The target is a DUF6165 family protein from Hyphomicrobiales.

Target sequence: MIDKITILEIKSVEIFEPAARANVQKELLLLQEIVDMHGGCEEILNLKDNLKTVNSTLWKIEDALREKEGRREFDAEFIELARSVYKFNDERALLKRRINDVLKSEIVEEKRFVASITAEAR

Starting minibinder: MLTPEDIYFIIFAFAVLAARDSSTPEEFEEFRRRFRDRLLDILRENGYDPEESLSDFLDHFNEHFADQFADYFGDDDEEALDELLDEIRRD

Modelled complex:
């Protein structure tokens, strides 16, 4: 969810076609309300900013790959761009995991107030 | 001349582009066919037998890179929203 919010924020700046941009902005508003309901602690906001930076970098690299693929340019630069996607994908996965761990902890505490005593037997 | 490792990264890049740019099964199949044809040309230009080597490269990619590819896109909570995003891509 947070990852999708960062991608939508990037698209909202990069897409200029009015109908497509409006649809992006509608979904962004919906997802942001859900995040706001679960709290905007400083750690989540920092992780989101870092994830947005990684996703913005990936967006640019993927644009460059797309342009070179369209021209059939599979040279050393194409390989370096592909290696960069692999590298930043690792960083993205770590940030997503950390965000999920933080959010899961908050959700688990809410569910524990509803769940019975037997939920403590792991 | 490209090394086997270079070929694996080309396959990875094609998989990423197909996943990011397709919003329907039909678009995904079109990207898959397009990227297969490009891979065959790349293999031929780099001294491989394209019909014999393509399957081996794809199998090796699946064995060693598939987990990272899944991590790149996979998450249960985001799938429903991914479907919405796929429909509202800039087109």
């Amino acid at each position: 969810m947070i990852d999708k919010i960062t991608i939508l924020e990037i698209k909202s700046v990069e897409i200029f076609e009015p109908a497509a941009r409006a649809n992006v902005q509608k979904e962004l508003l919906l997802l942001q309300e859900i995040v706001d309901m679960h709290g905007g602690c400083e750690e989540i906001l920092n992780l989101k900013d870092n994830l947005k930076t990684v996703n913005s970098t990936l967006w640019k690299i993927e644009d460059a790959l797309r342009e070179k693929e369209g021209r059939r340019e599979f040279d050393a630069e194409f390989i370096e761009l592909a290696r960069s996607v692999y590298k930043f994908n690792d960083e993205r996965a770590l940030l997503k995991r950390r965000i999920n761990d933080v959010l899961k902890s908050e959700i688990v505490e809410e569910k524990r107030f509803v769940a019975s005593i037997t939920a403590e037997a792991r | 001349m490209l090394t086997p490792e270079d070929i694996y990264f080309i396959i990875f890049a094609f998989a990423v582009l197909a996943a990011r740019d397709s919003s329907t099964p039909e678009e995904f199949e079109e990207f898959r066919r397009r990227f297969r044809d490009r891979l065959l040309d790349i293999l031929r230009e780099n001294g491989y037998d394209p019909e014999e080597s393509l399957s081996d490269f794809l199998d090796h990619f699946n064995e060693h890179f598939a987990d990272q590819f899944a991590d790149y896109f996979g998450d249960d909570d985001e799938e429903a929203l991914d479907e919405l995003l796929d429909e509202i891509r800039r087109d």

Every structure and binding outcome here comes from computation rather than experiment.

## Variant 1

Q: In the starting design, binder F12 (helix 1) lies against target V85 and Y86, and binder Q68 (helix 3) hydrogen-bonds to Y86. Is F12→Y + Q68→H predicted to enhance binding?

A: Yes, and it becomes the template, the best design so far and the base for further mutations. The pose shifts. Y12 keeps both contacts and hydrogen-bonds to target N89, while H68 bonds to target D90. Either new bond may explain the gain.

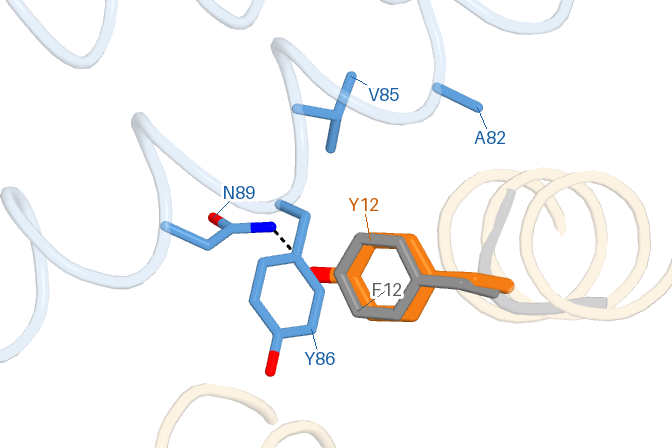
F12→Y beside target V85, Y86 and N89, with the old side chain gray, the new one orange and target residues blue. Throughout, dashed lines are the polar contacts of just the one model drawn; the text goes by what most predictions agree on, which may be fewer bonds.

## Variant 2

Q: Binder F9 (helix 1) rests on target A82, R83 and Y86. In binder helix 4, E78 has no steady contact and R89 grazes target K111. Where is F9→E + E78→K + R89→K predicted to land relative to the template?

A: Below it. E9 touches target I79 and R83 but leaves A82 and Y86, and neither lysine engages. A carboxylate probably replaces the ring's nonpolar surface poorly.

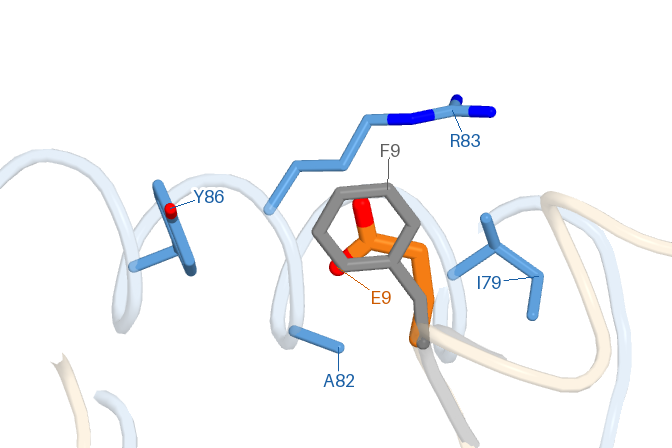
F9→E with target I79, A82, R83 and Y86.

## Variant 3

Q: In binder helix 2, P25 makes no lasting contact and I42 touches target F74. Is P25→L + I42→V predicted to bind worse than the template?

A: No, it is about equivalent, so the template stays. L25 makes no contact either, and the smaller V42 still reaches F74, which apparently suffices.

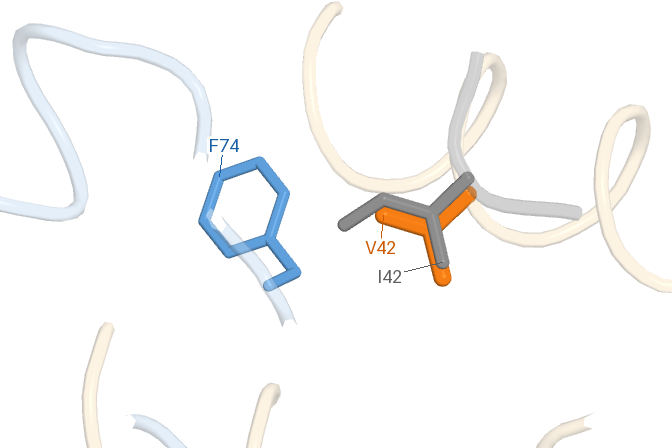
I42→V beside target F74.

## Variant 4

Q: Binder F9 covers target A82, R83 and Y86. In helix 4, binder D77 brushes target K96 and L85 has no steady partner. In what direction, if any, would F9→R + D77→N + L85→Y move predicted binding?

A: Downward. Binder N77 and Y85 reach target N100 and I34, but R9 keeps only the like-charged R83. Both charges have now fared poorly at position 9, suggesting a nonpolar preference, though neither comes alone.

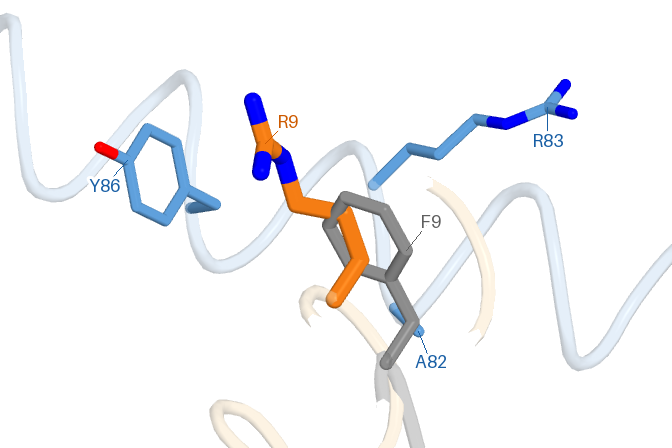
F9→R with target A82, R83 and Y86.

## Variant 5

Q: Binder I88 (helix 4) contacts target I107 and K111, and binder D91, at the chain's end, skims K111. What happens to predicted affinity with I88→M + D91→Y?

A: It holds steady, and the template is kept. Neither new residue stays in contact, so this end of the binder seems to contribute little.

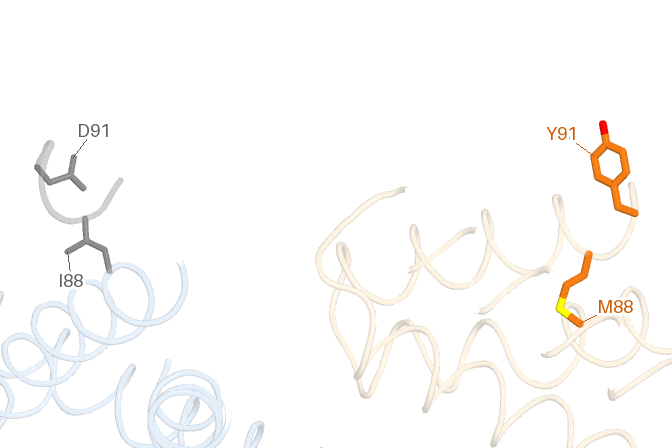
I88→M + D91→Y, with the old binder laid onto the new pose and no target residue close enough to draw.

## Variant 6

Q: In binder helix 1, F14 meets target E69 and F74, and L17 meets target E62, L65 and R66. Binder D41 (helix 2) forms a salt bridge with target R72. Would F14→Y + L17→I + D41→L make predicted binding worse or better?

A: Much worse. Y14 hydrogen-bonds to E69 but leaves F74, I17 keeps its partners, and L41 loses the bridge. The pose shifts and binder A13 leaves target L65 and F78, so disturbed hydrophobic packing may be responsible.

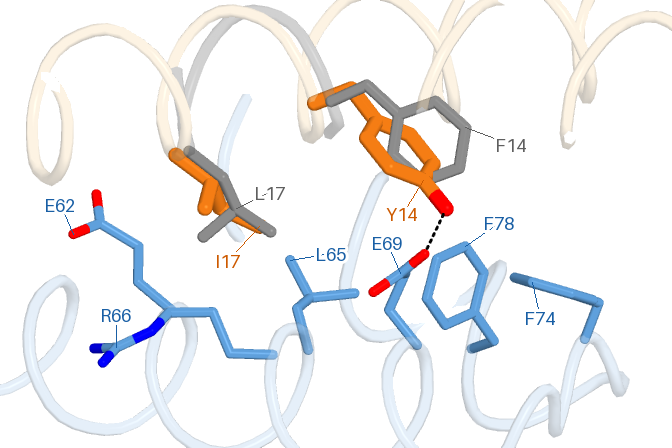
L17→I + F14→Y with target E62, L65, R66, E69 and F74.

## Variant 7

Q: Binder D6 (helix 1) touches target I79, and binder F14 touches target E69 and F74. Binder Y72 (helix 3) lies along target N89, D90 and A93, hydrogen-bonding to D90. Is D6→E + F14→L + Y72→A predicted to enhance binding?

A: Yes, and this is the new template. E6 keeps I79, L14 only grazes its partners, and A72 retains N89 and makes backbone hydrogen bonds with target R92 and K96. Binder I10, A13 and H68 gain target F74, A82 and N89, respectively. Trimming two rings may let the helices settle closer, but no mutation can be credited alone.

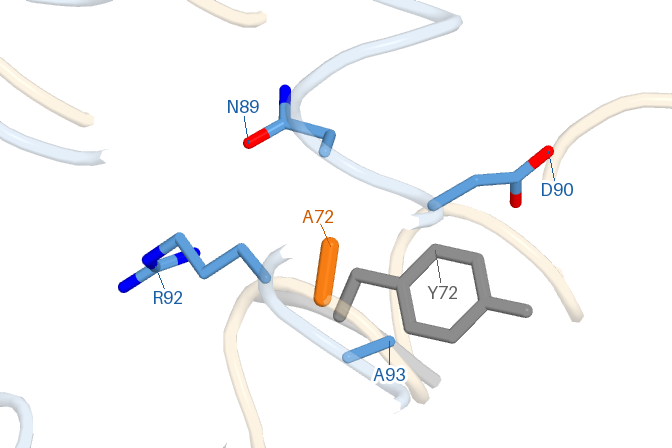
Y72→A with target N89, D90, R92 and A93.

## Variant 8

Q: Binder L2, in the opening loop, brushes target F74 and I79, and binder D41 pairs with target R72. Where is L2→F + D41→E predicted to land relative to the template?

A: Below it. F2 spreads over target F74, D75, A76 and I79, and E41 keeps the salt bridge. The contacts do not clearly explain the drop.

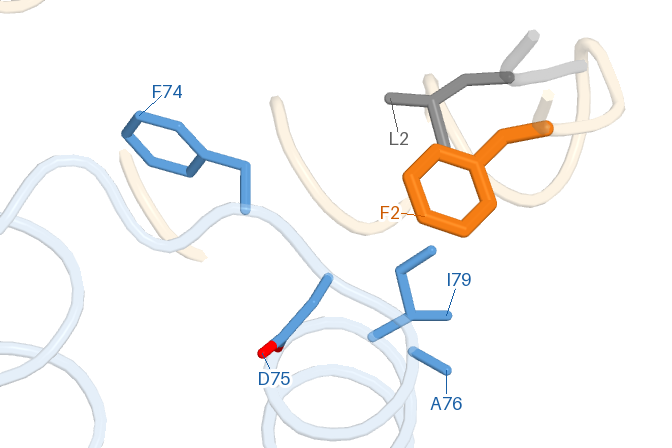
L2→F with target F74, D75, A76 and I79.

## Variant 9

Q: Binder F28 and E45 (helix 2) have no steady target partners. Is F28→L + E45→Q predicted to bind worse than the template?

A: No, it is roughly equivalent and is not carried forward. Neither replacement engages the target, which probably explains the tolerance.

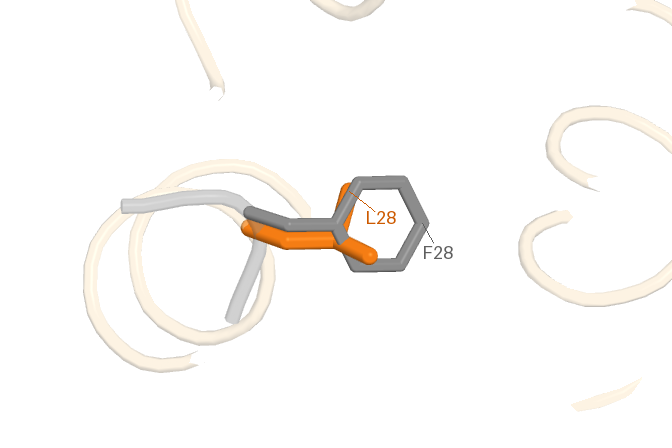
F28→L, with no target residue near enough to draw.

## Variant 10

Q: Binder F9 sits against target A82, R83 and Y86, while binder E45 makes no lasting contact. In what direction, if any, would F9→M + E45→Q move predicted binding?

A: It stays put, as does the template. M9 loses Y86 but holds A82 and R83, and Q45 remains unengaged. Methionine seems to supply enough nonpolar surface without a ring.

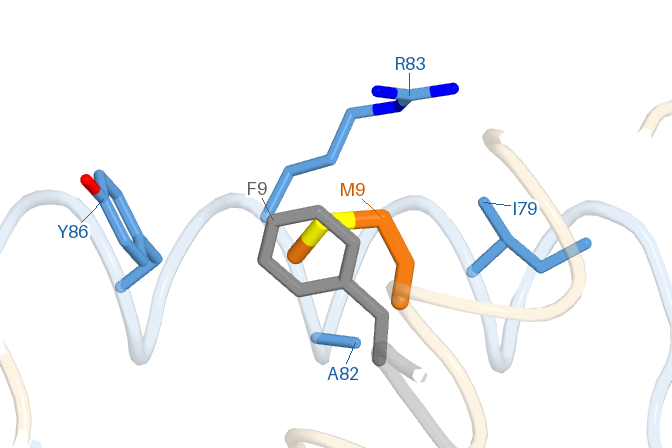
F9→M with target A82, R83 and Y86.

## Variant 11

Q: Binder F9 contacts target A82, R83 and Y86. In binder helix 2, D37 is unengaged, while R38 pairs with target E69 and touches target R72 and F74. What happens to predicted affinity with F9→M + D37→S + R38→S?

A: It holds steady, leaving the template unchanged. M9 again keeps A82 and R83, S37 hydrogen-bonds to R72, and S38 retains only F74. The new bond and the removal of a like charge near R72 may offset the lost salt bridge.

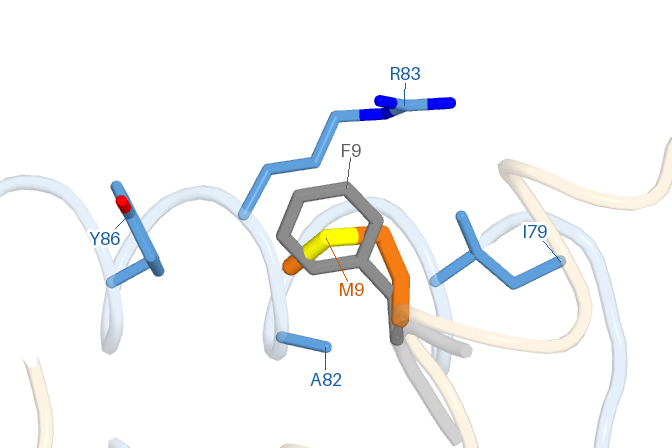
F9→M beside target I79, A82, R83 and Y86.

## Variant 12

Q: Binder L17 nestles against target E62, L65 and R66, and binder F73 (helix 3) touches target N89. Would L17→A + F73→V make predicted binding worse or better?

A: Much worse. The complex cannot be modelled with confidence, so its contacts are unknown. Shrinking two hydrophobic side chains plausibly leaves gaps in the interface or the binder's own fold.

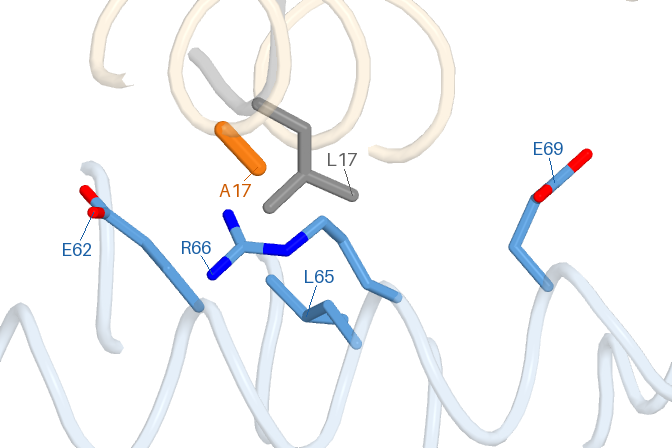
L17→A with target E62, L65, R66 and E69.

## Variant 13

Q: Binder L14 skims target E69 and F74, while binder R20 (helix 1) and R38 form salt bridges with target E62 and E69, respectively. Is L14→R + R20→K + R38→K predicted to enhance binding?

A: No, it greatly reduces it. R14 pairs with E69 and K20 with E62, but K38 disengages, the pose shifts and binder I10 loses F74. Since serine is tolerated at 38, the charge introduced beside F74 at position 14 is a likelier suspect.

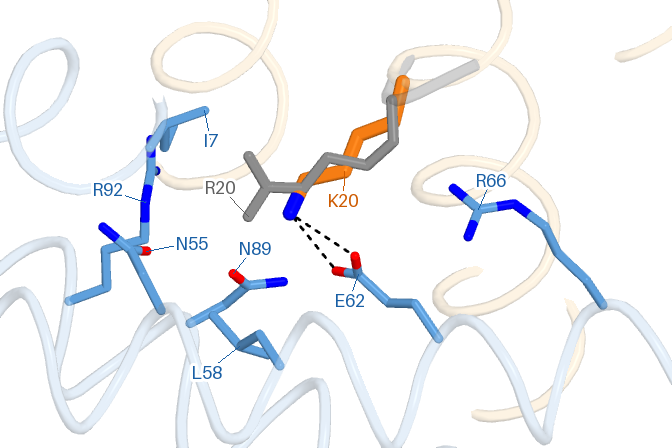
R20→K with target N55, L58, E62, R66 and R92.

## Variant 14

Q: Binder L2 grazes target F74 and I79. Binder Y12 contacts target V85, Y86 and N89, and binder A72 contacts target N89, R92 and K96. Where is L2→V + Y12→K + A72→H predicted to land relative to the template?

A: Far below it. K12 keeps only Y86, V2 and H72 disengage, and binder F65 and H68 lose Y86. Removing the tyrosine ring may loosen this aromatic cluster, though H72 could also contribute.

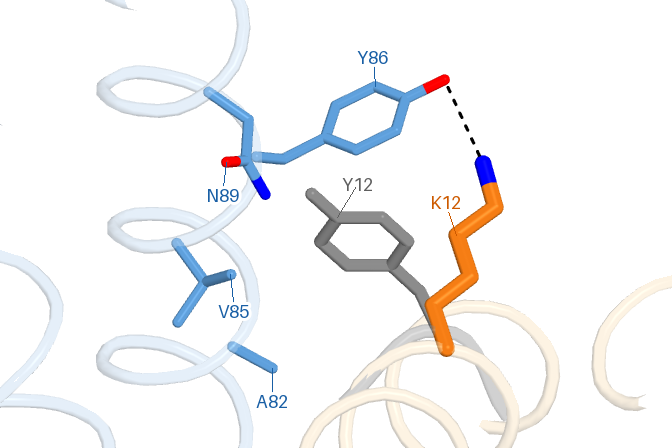
Y12→K with target V85, Y86 and N89.

## Variant 15

Q: Binder R34 and R38 (helix 2) both pair with target E69, and binder D71 (helix 3) pairs with target R97. Is R34→T + R38→Y + D71→P predicted to bind worse than the template?

A: Yes, far worse. All three salt bridges vanish, although Y38 hydrogen-bonds to E69 and touches target R72. Losing both arginines may cost more than losing one, and proline could distort helix 3.

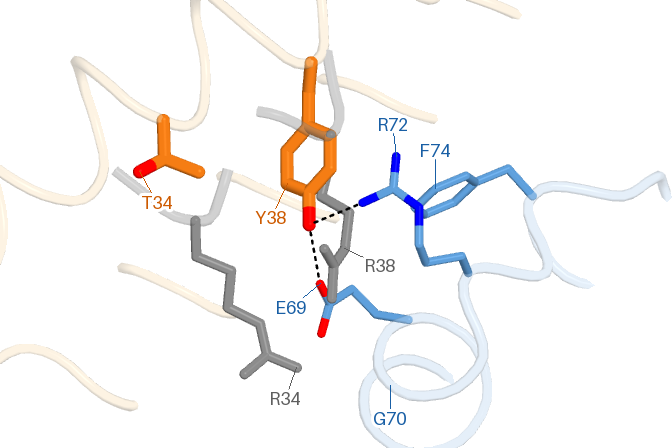
R38→Y + R34→T with target E69, R72 and F74.

## Variant 16

Q: Binder Y12 lies on target V85 and Y86 and bonds to N89, while binder L14 brushes target E69 and F74. In what direction, if any, would Y12→E + L14→I move predicted binding?

A: Sharply downward. E12 keeps Y86 and the hydrogen bond but loses V85, and I14 grazes target E69 and F78. The bond is apparently insufficient without the ring, though isoleucine's branching may also hurt.

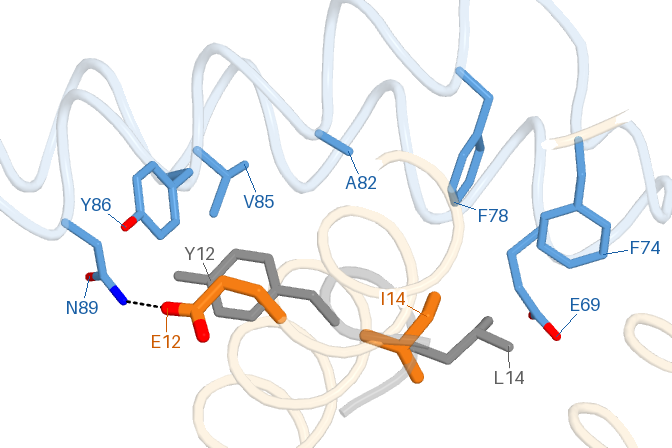
Y12→E + L14→I with target E69, F74, F78, V85, Y86 and N89.

## Variant 17

Q: Binder L17 contacts target E62, L65 and R66, and binder F73 meets target N89. What happens to predicted affinity with L17→F + F73→L?

A: It falls steeply. F17 trades E62 for target E69, L73 only skims target K96, and binder A13 loses target L65 and A82. The ring may prop helix 1 away. Smaller, branched and larger replacements at 17 have all fared badly, always alongside other mutations.

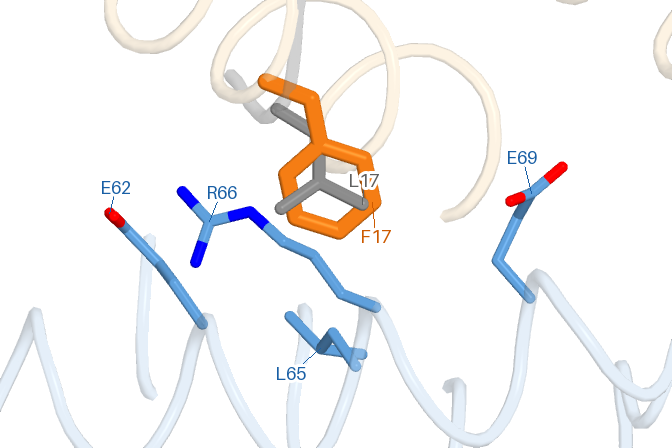
L17→F with target E62, L65, R66 and E69.

## Variant 18

Q: Binder F9 covers target A82, R83 and Y86, binder R20 pairs with target E62, and binder H68 contacts target Y86, N89 and D90. Would F9→D + R20→H + H68→V make predicted binding worse or better?

A: Much worse. D9 forms a salt bridge with R83 but leaves A82 and Y86. H20 swaps its bridge for hydrogen bonds to target E62 and R66, and V68 disengages. The new polar contacts probably cannot repay the lost packing around Y86.

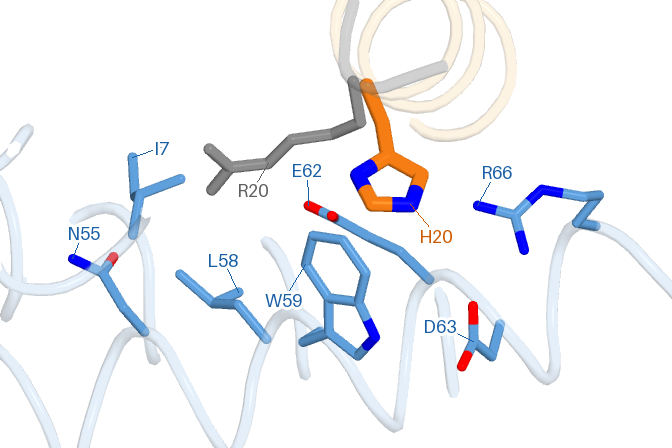
R20→H with target W59, E62, D63 and R66.

## Variant 19

Q: Binder F9 rests on target A82, R83 and Y86, L14 grazes target E69 and F74, and F35 (helix 2) touches E69. Is F9→L + L14→K + F35→H predicted to enhance binding?

A: No, it greatly reduces it, and no reliable pose emerges. A charge at 14 is again a suspect, but without trustworthy contacts any of the three could be responsible.

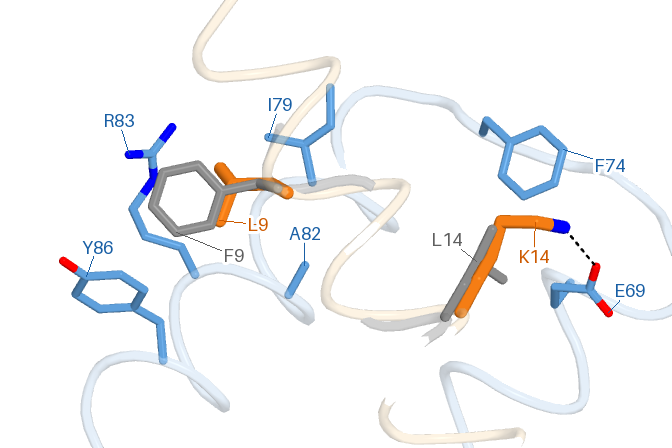
F9→L + L14→K with target E69, F74, A82, R83 and Y86.

## What the predictions favor

The best design is variant 7, which carries D6→E + F12→Y + F14→L + Q68→H + Y72→A and has a confidently modelled interface.

Final sequence: MLTPEEIYFIIYALAVLAARDSSTPEEFEEFRRRFRDRLLDILRENGYDPEESLSDFLDHFNEHFADHFADAFGDDDEEALDELLDEIRRD

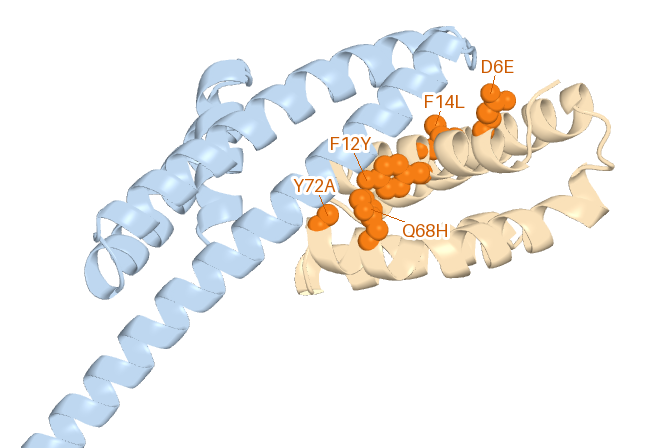
The final complex, with the target pale blue, the binder pale orange and the mutated side chains as orange spheres.

The predictions favor a largely nonpolar face on binder helix 1, laid across target L65, F74, F78, I79, A82, V85 and Y86. It uses phenylalanine or methionine at 9, isoleucine at 10, tyrosine at 12, alanine at 13, valine at 16 and leucine at 14 and 17. In helix 3, H68 reaches target Y86 and D90, while a small A72 and an aromatic F73 meet target N89.

Salt bridges line the rim: binder E5 to target R83, R20 to E62, D21 to R66, R34 and R38 to E69, D41 to R72, and D71 to R97. R38 appears replaceable, and binder positions 25, 28, 45, 88 and 91 tolerate the changes tried.

The predictions argue against charges at binder positions 9, 12 and 14, reshaping L17, a proline at 71, and trading hydrophobic packing for an extra polar bond. Because the mutations come in groups, each of these preferences remains an inference.